# Side-chain replacements in an antibody against a PepSY domain-containing protein

The target is a PepSY domain-containing protein from Lactobacillaceae.

Target sequence (residues written without a prefix): MGNLATVTPAETMKLVSLFRKNGFRGEYASIAHCETGGEDYTVVMVDAKTSVKGLFHASLADHTIQFQHVITN

Starting Fv (heavy chain H: and light chain L:, each numbered sequentially): VH: QVQLQQPGAELVKPGASVKLSCKASGYTFKYSNYNWVKQRPGQGLEWIGNVSLYEGTTNYNEKFKNKATLTVDTSSSTAYMQLSSLTSDDSAFYYCVRNWYGSPMYWGQGTLVTVSA VL: EIVMTQAAPSVPVTPGESVSISCRSSKSLLFYFGNTLLNWFLQRPGQSPQLLIYRASNRASGVPDRFSGSGSETAFTLRTSRVEAEDVGVYYCMQDLEDPYTFGSGTKLELK

All structures and binding outcomes here are computed predictions, and none comes from an assay.

## Trial 1

H:F29H + H:W100T + L:F33L + L:R55Y is predicted to weaken binding relative to the starting design, which remains the incumbent. In CDR-L1, L:F33 nestles among target M45, V46, D47, G54, F56 and F67, while H:F29 and H:W100 rest against Q66. The variant has no reliable pose, but losing three large aromatics plausibly leaves gaps.

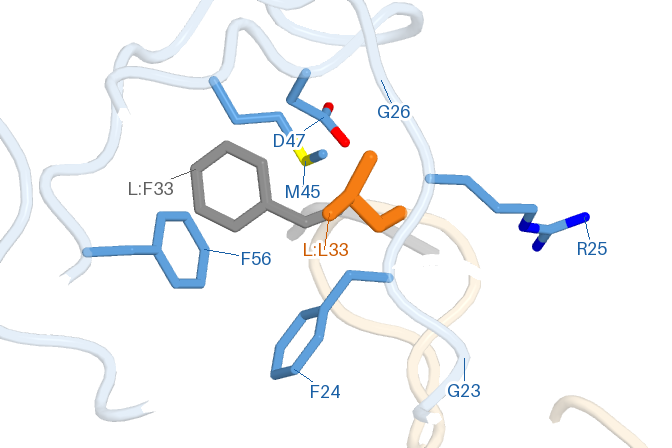
L:F33L overlaid on the incumbent's pose, with the old side chain gray, the new one orange and target residues, including M45, D47 and F56, blue. In every panel, a dashed line is a polar contact in that particular model; the text counts only contacts that most of the models share.

## Trial 2

With L:F31L + L:Y32H, predicted affinity falls. In the incumbent, L:F31 meets target F67, and L:Y32 covers D47, T50, V52 and V70. Smaller side chains may cover these patches less well, though the new contacts are uncertain.

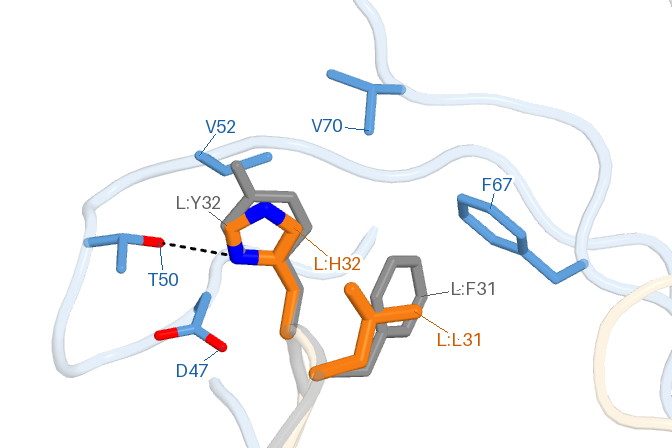
L:F31L + L:Y32H beside target D47, T50, V52, F67 and V70.

## Trial 3

H:F29P + L:F31L + L:Y32F + L:N58S is computed to be unfavorable, and the variant cannot be placed confidently. Position L:32 keeps its ring, but L:31 again loses the one facing target F67, and proline may distort CDR-H1. The original L:N58 only grazes K21 and N22.

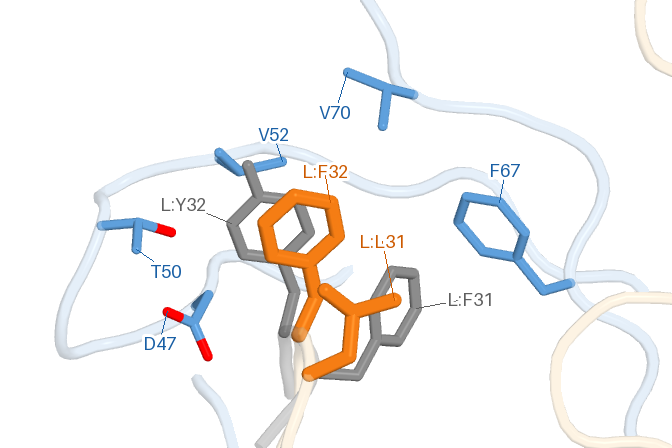
L:F31L + L:Y32F near target D47, V52 and F67.

## Trial 4

H:F29V + H:Y54W + L:F33W + L:G34A is predicted to be tolerated, with no clear gain, so the incumbent stays. L:W33 keeps the phenylalanine's contacts, reaches target V52 and K53, and hydrogen-bonds to the M45 and V52 backbones. L:A34 settles against R25, H:W54 retains contact with target H69, and H:V29 largely lets go of Q66. Gains and losses may cancel.

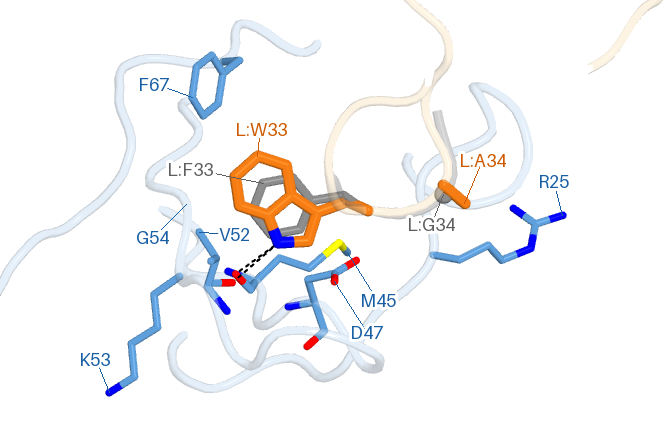
L:F33W + L:G34A among target R25, M45, V52 and K53.

## Trial 5

Predicted affinity decreases with H:Y31S + L:Y32S + L:F33D + L:R55V. No dependable pose emerges. Aspartate at L:33 would bury a charge beside acidic target D47, serine at L:32 offers little packing surface, and valine cannot reproduce the hydrogen bond from L:R55 to the N22 backbone.

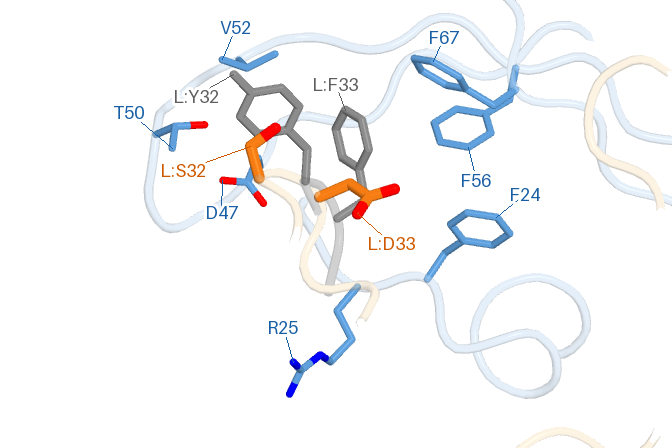
L:Y32S + L:F33D overlaid on the incumbent's pose near target D47, V52 and F56.

## Trial 6

H:F29W + H:Y54E + H:Y101S + L:F33T is predicted to be damaging. It removes the tyrosines that lean on target H69 and F67, and leaves a short, polar side chain in the L:33 pocket. Lost packing is a likely cause, although the bound arrangement is unresolved.

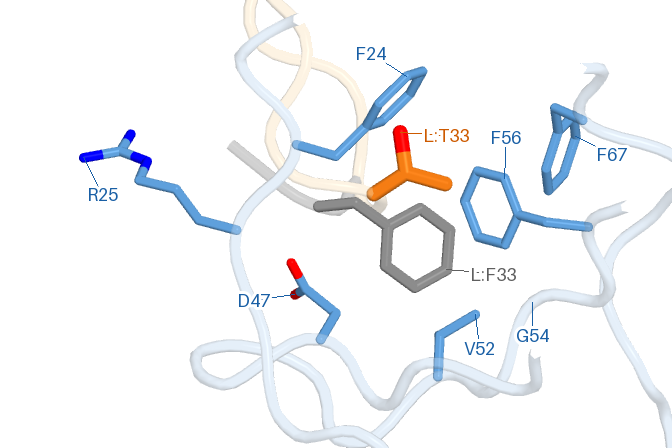
L:F33T overlaid on the incumbent's pose near target D47, G54 and F56.

## Trial 7

L:F33M + L:G34S is predicted to weaken binding, and its contacts cannot be assigned. Methionine is hydrophobic, but its flexible chain may fit between target M45 and F56 less well than a flat ring. Serine could also restrict the loop where glycine skims G23, R25 and D47.

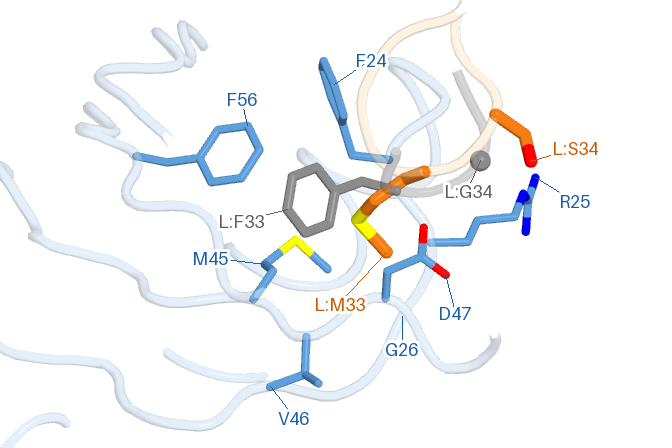
L:F33M + L:G34S beside target R25, M45, D47 and F56.

## Trial 8

Predicted affinity rises with H:W100Y + L:N35L, and this variant becomes the incumbent. In CDR-H3, H:Y100 lies against target Q66 as tryptophan does. L:L35 keeps the F24 contact but gives up asparagine's hydrogen bond to the G23 backbone, and L:R55 loses its bond to N22. Leucine may suit the nonpolar F24 ring well enough to compensate, but neither replacement is tested alone.

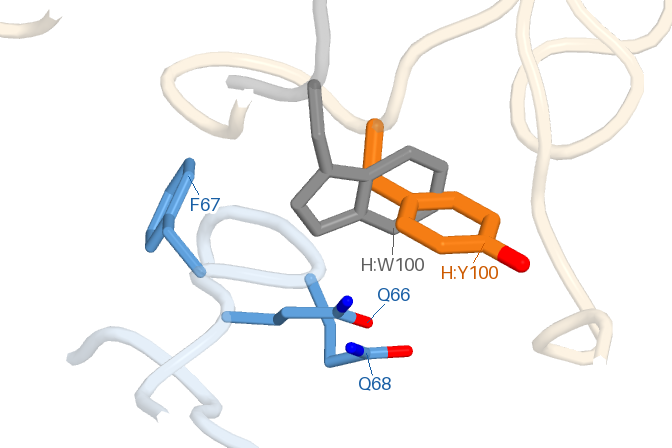
H:W100Y beside target Q66, F67 and Q68.

## Trial 9

H:Y34F + H:E55K + H:M105W + L:F31D is computed to be strongly unfavorable, with no trustworthy pose. Of the original residues, only L:F31 steadily touches the target, and a carboxylate is a poor partner for F67. The heavy-chain replacements might also disturb the antibody's own packing.

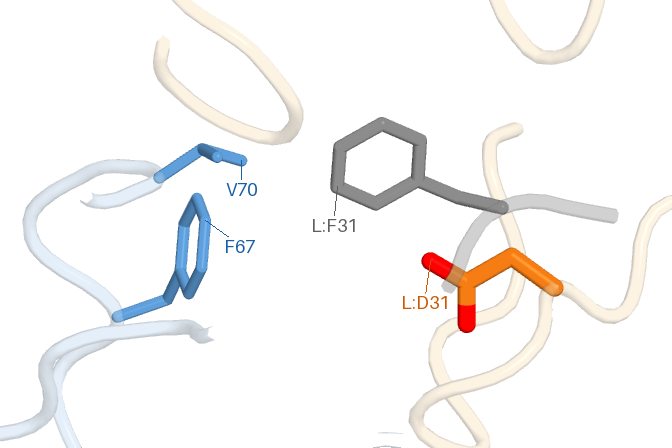
L:F31D near target F67 and V70.

## Trial 10

With H:Y27F + H:Y31F + L:F33L + L:G34L, predicted affinity falls sharply. The geometry is uncertain, but leucine may underfill the L:33 pocket while crowding target G23 and R25 from L:34. The CDR-H1 replacements remove hydroxyls from rings near target H57 and H69.

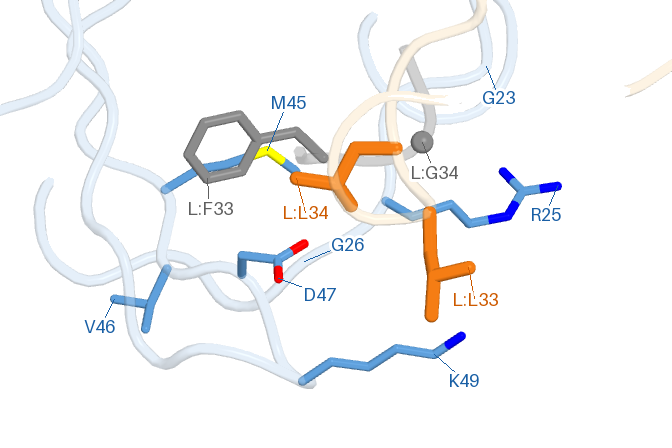
L:F33L + L:G34L overlaid on the incumbent's pose near target G23, R25, M45 and D47.

## Trial 11

H:E55Y + H:N99T + H:Y101W + H:G102N is predicted to be advantageous, and all four replacements enter the incumbent. H:W101 extends the tyrosine's contact with target F67 to F24 and Q66. Two previously unengaged positions join in: H:Y55 both touches and hydrogen-bonds to Q68, while H:N102 meets N22, T64 and I65 and bonds to the backbone of target H63 and I65. H:T99 makes no lasting contact.

The pose shifts, moving H:Y100 from Q66 to T64, bringing H:Y31 onto target H57 and restoring the bond from L:R55 to N22, while L:F33 leaves V52 and K53. The wider heavy-chain footprint probably explains the gain.

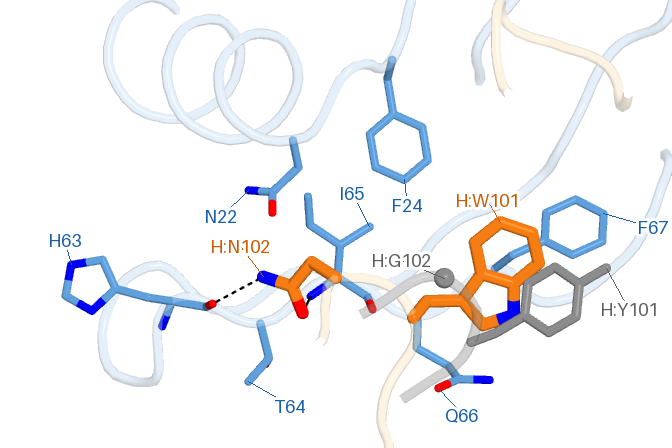
H:Y101W + H:G102N near target F24 and H63 through F67, with the old binder overlaid on the new pose.

## Trial 12

H:Y31E + H:Y55L + L:Y32I + L:Y54D is predicted to be severely damaging, and no convincing complex results. In the incumbent, H:Y31 covers target H57 and Q66, H:Y55 bonds to Q68, L:Y32 spans the V52 patch, and framework L:Y54 brushes N22. Acidic and branched side chains presumably cannot stand in for these rings.

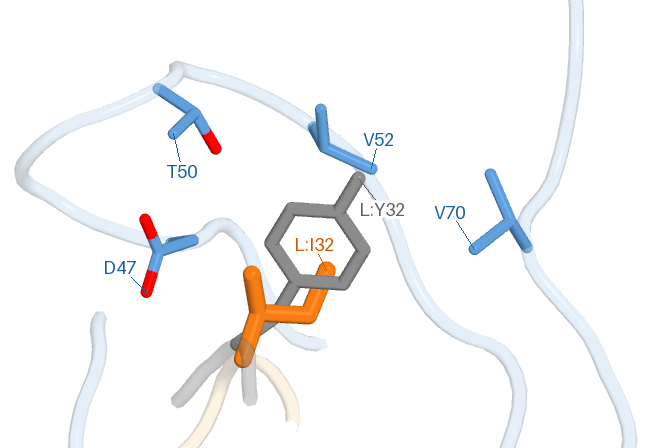
L:Y32I beside target D47, T50, V52 and V70.

## Trial 13

Predicted affinity decreases steeply for H:Y31L + H:N102Y + L:F33L + L:L35Y. Without a reliable pose, the cause stays open. Two contacting rings disappear, while the new tyrosines may be too bulky where H:N102 bonds to the target backbone and L:L35 meets F24.

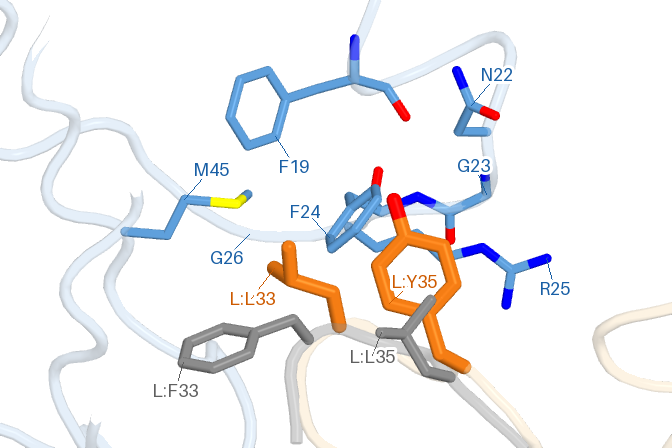
L:F33L + L:L35Y overlaid on the incumbent's pose near target F24, R25 and M45.

## Trial 14

H:S52H + H:P104F + L:N58K + L:D96N is predicted to strengthen binding greatly and becomes the incumbent. None of the four original residues steadily contacts the target. Now H:H52 in CDR-H2 hydrogen-bonds to Q68, and L:K58 lightly touches K21 and N22.

Elsewhere, H:K30 gains a salt bridge to E35, H:F29 reaches S59 and H:Y31 reaches D40, suggesting a better-seated CDR-H1. H:F104 and L:N96 remain unengaged, so direct contacts do not explain any part they play.

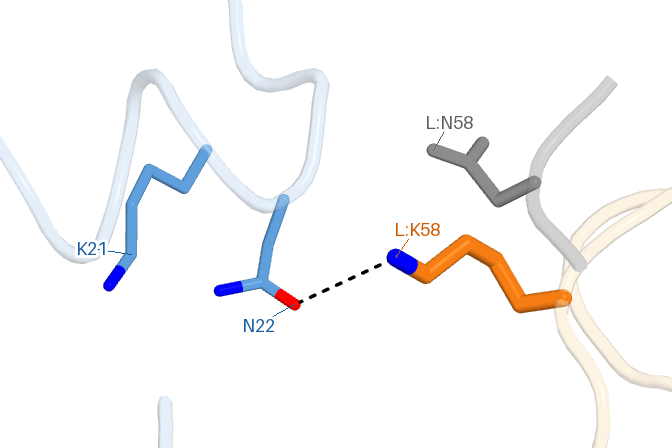
L:N58K beside target K21 and N22.

## Trial 15

H:K30I + H:Y31F + L:R55I + L:K58Q is computed to be highly unfavorable. H:I30 forfeits the salt bridge to target E35, H:F31 trades D40 for T36, and L:I55 loses both the N22 backbone bond and the F24 contact. L:Q58 only grazes K21.

Hydrogen bonds from H:Y55, H:T99 and H:Y100 to target H57, Q66 and D62 also vanish. New contacts from H:Y54 to T36 and L:Y54 to N22 apparently cannot offset so many lost polar interactions.

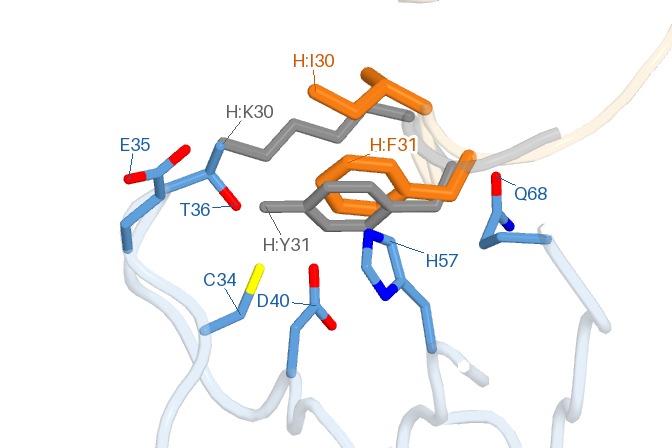
H:K30I + H:Y31F among target C34, E35, T36, D40 and H57.

## The final design and what the target favors

The best design comes from trial 14, with predicted affinity far above that of the start. It carries H:S52H + H:E55Y + H:N99T + H:W100Y + H:Y101W + H:G102N + H:P104F + L:N35L + L:N58K + L:D96N.

Final sequence: VH: QVQLQQPGAELVKPGASVKLSCKASGYTFKYSNYNWVKQRPGQGLEWIGNVHLYYGTTNYNEKFKNKATLTVDTSSSTAYMQLSSLTSDDSAFYYCVRTYWNSFMYWGQGTLVTVSA VL: EIVMTQAAPSVPVTPGESVSISCRSSKSLLFYFGLTLLNWFLQRPGQSPQLLIYRASKRASGVPDRFSGSGSETAFTLRTSRVEAEDVGVYYCMQNLEDPYTFGSGTKLELK

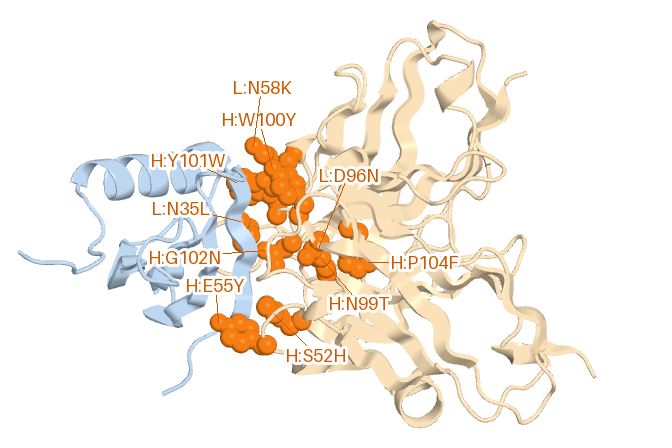
The final complex, with the target pale blue, the binder pale orange and side chains that differ from the start as orange spheres.

On the light chain, the predictions favor three consecutive aromatics: L:F31 against target F67, L:Y32 across D47, T50, V52 and V70, and L:F33 in the pocket lined by M45, G54 and F56. Tryptophan is the only alternative at L:33 seen in a tolerated variant. Nearby, nonpolar L:L35 suits F24, and L:R55 supplies a long hydrogen-bond donor to the N22 backbone.

On the heavy chain, they favor rings mixed with polar partners. H:Y100 lies on target T64, H:W101 spans L18, N22, F24 and H63 through I65, and compact H:T99 and H:N102 hydrogen-bond to Q66. H:F29 and H:Y31 cover D40 and H57, positive H:K30 pairs with E35, and H:H52 and H:Y55 bond to target Q68 and H57.

The predictions disfavor small, aliphatic or acidic replacements for the CDR-L1 aromatics, and nonpolar ones for H:K30 and L:R55. Because every trial combines replacements, each single-position preference remains an inference.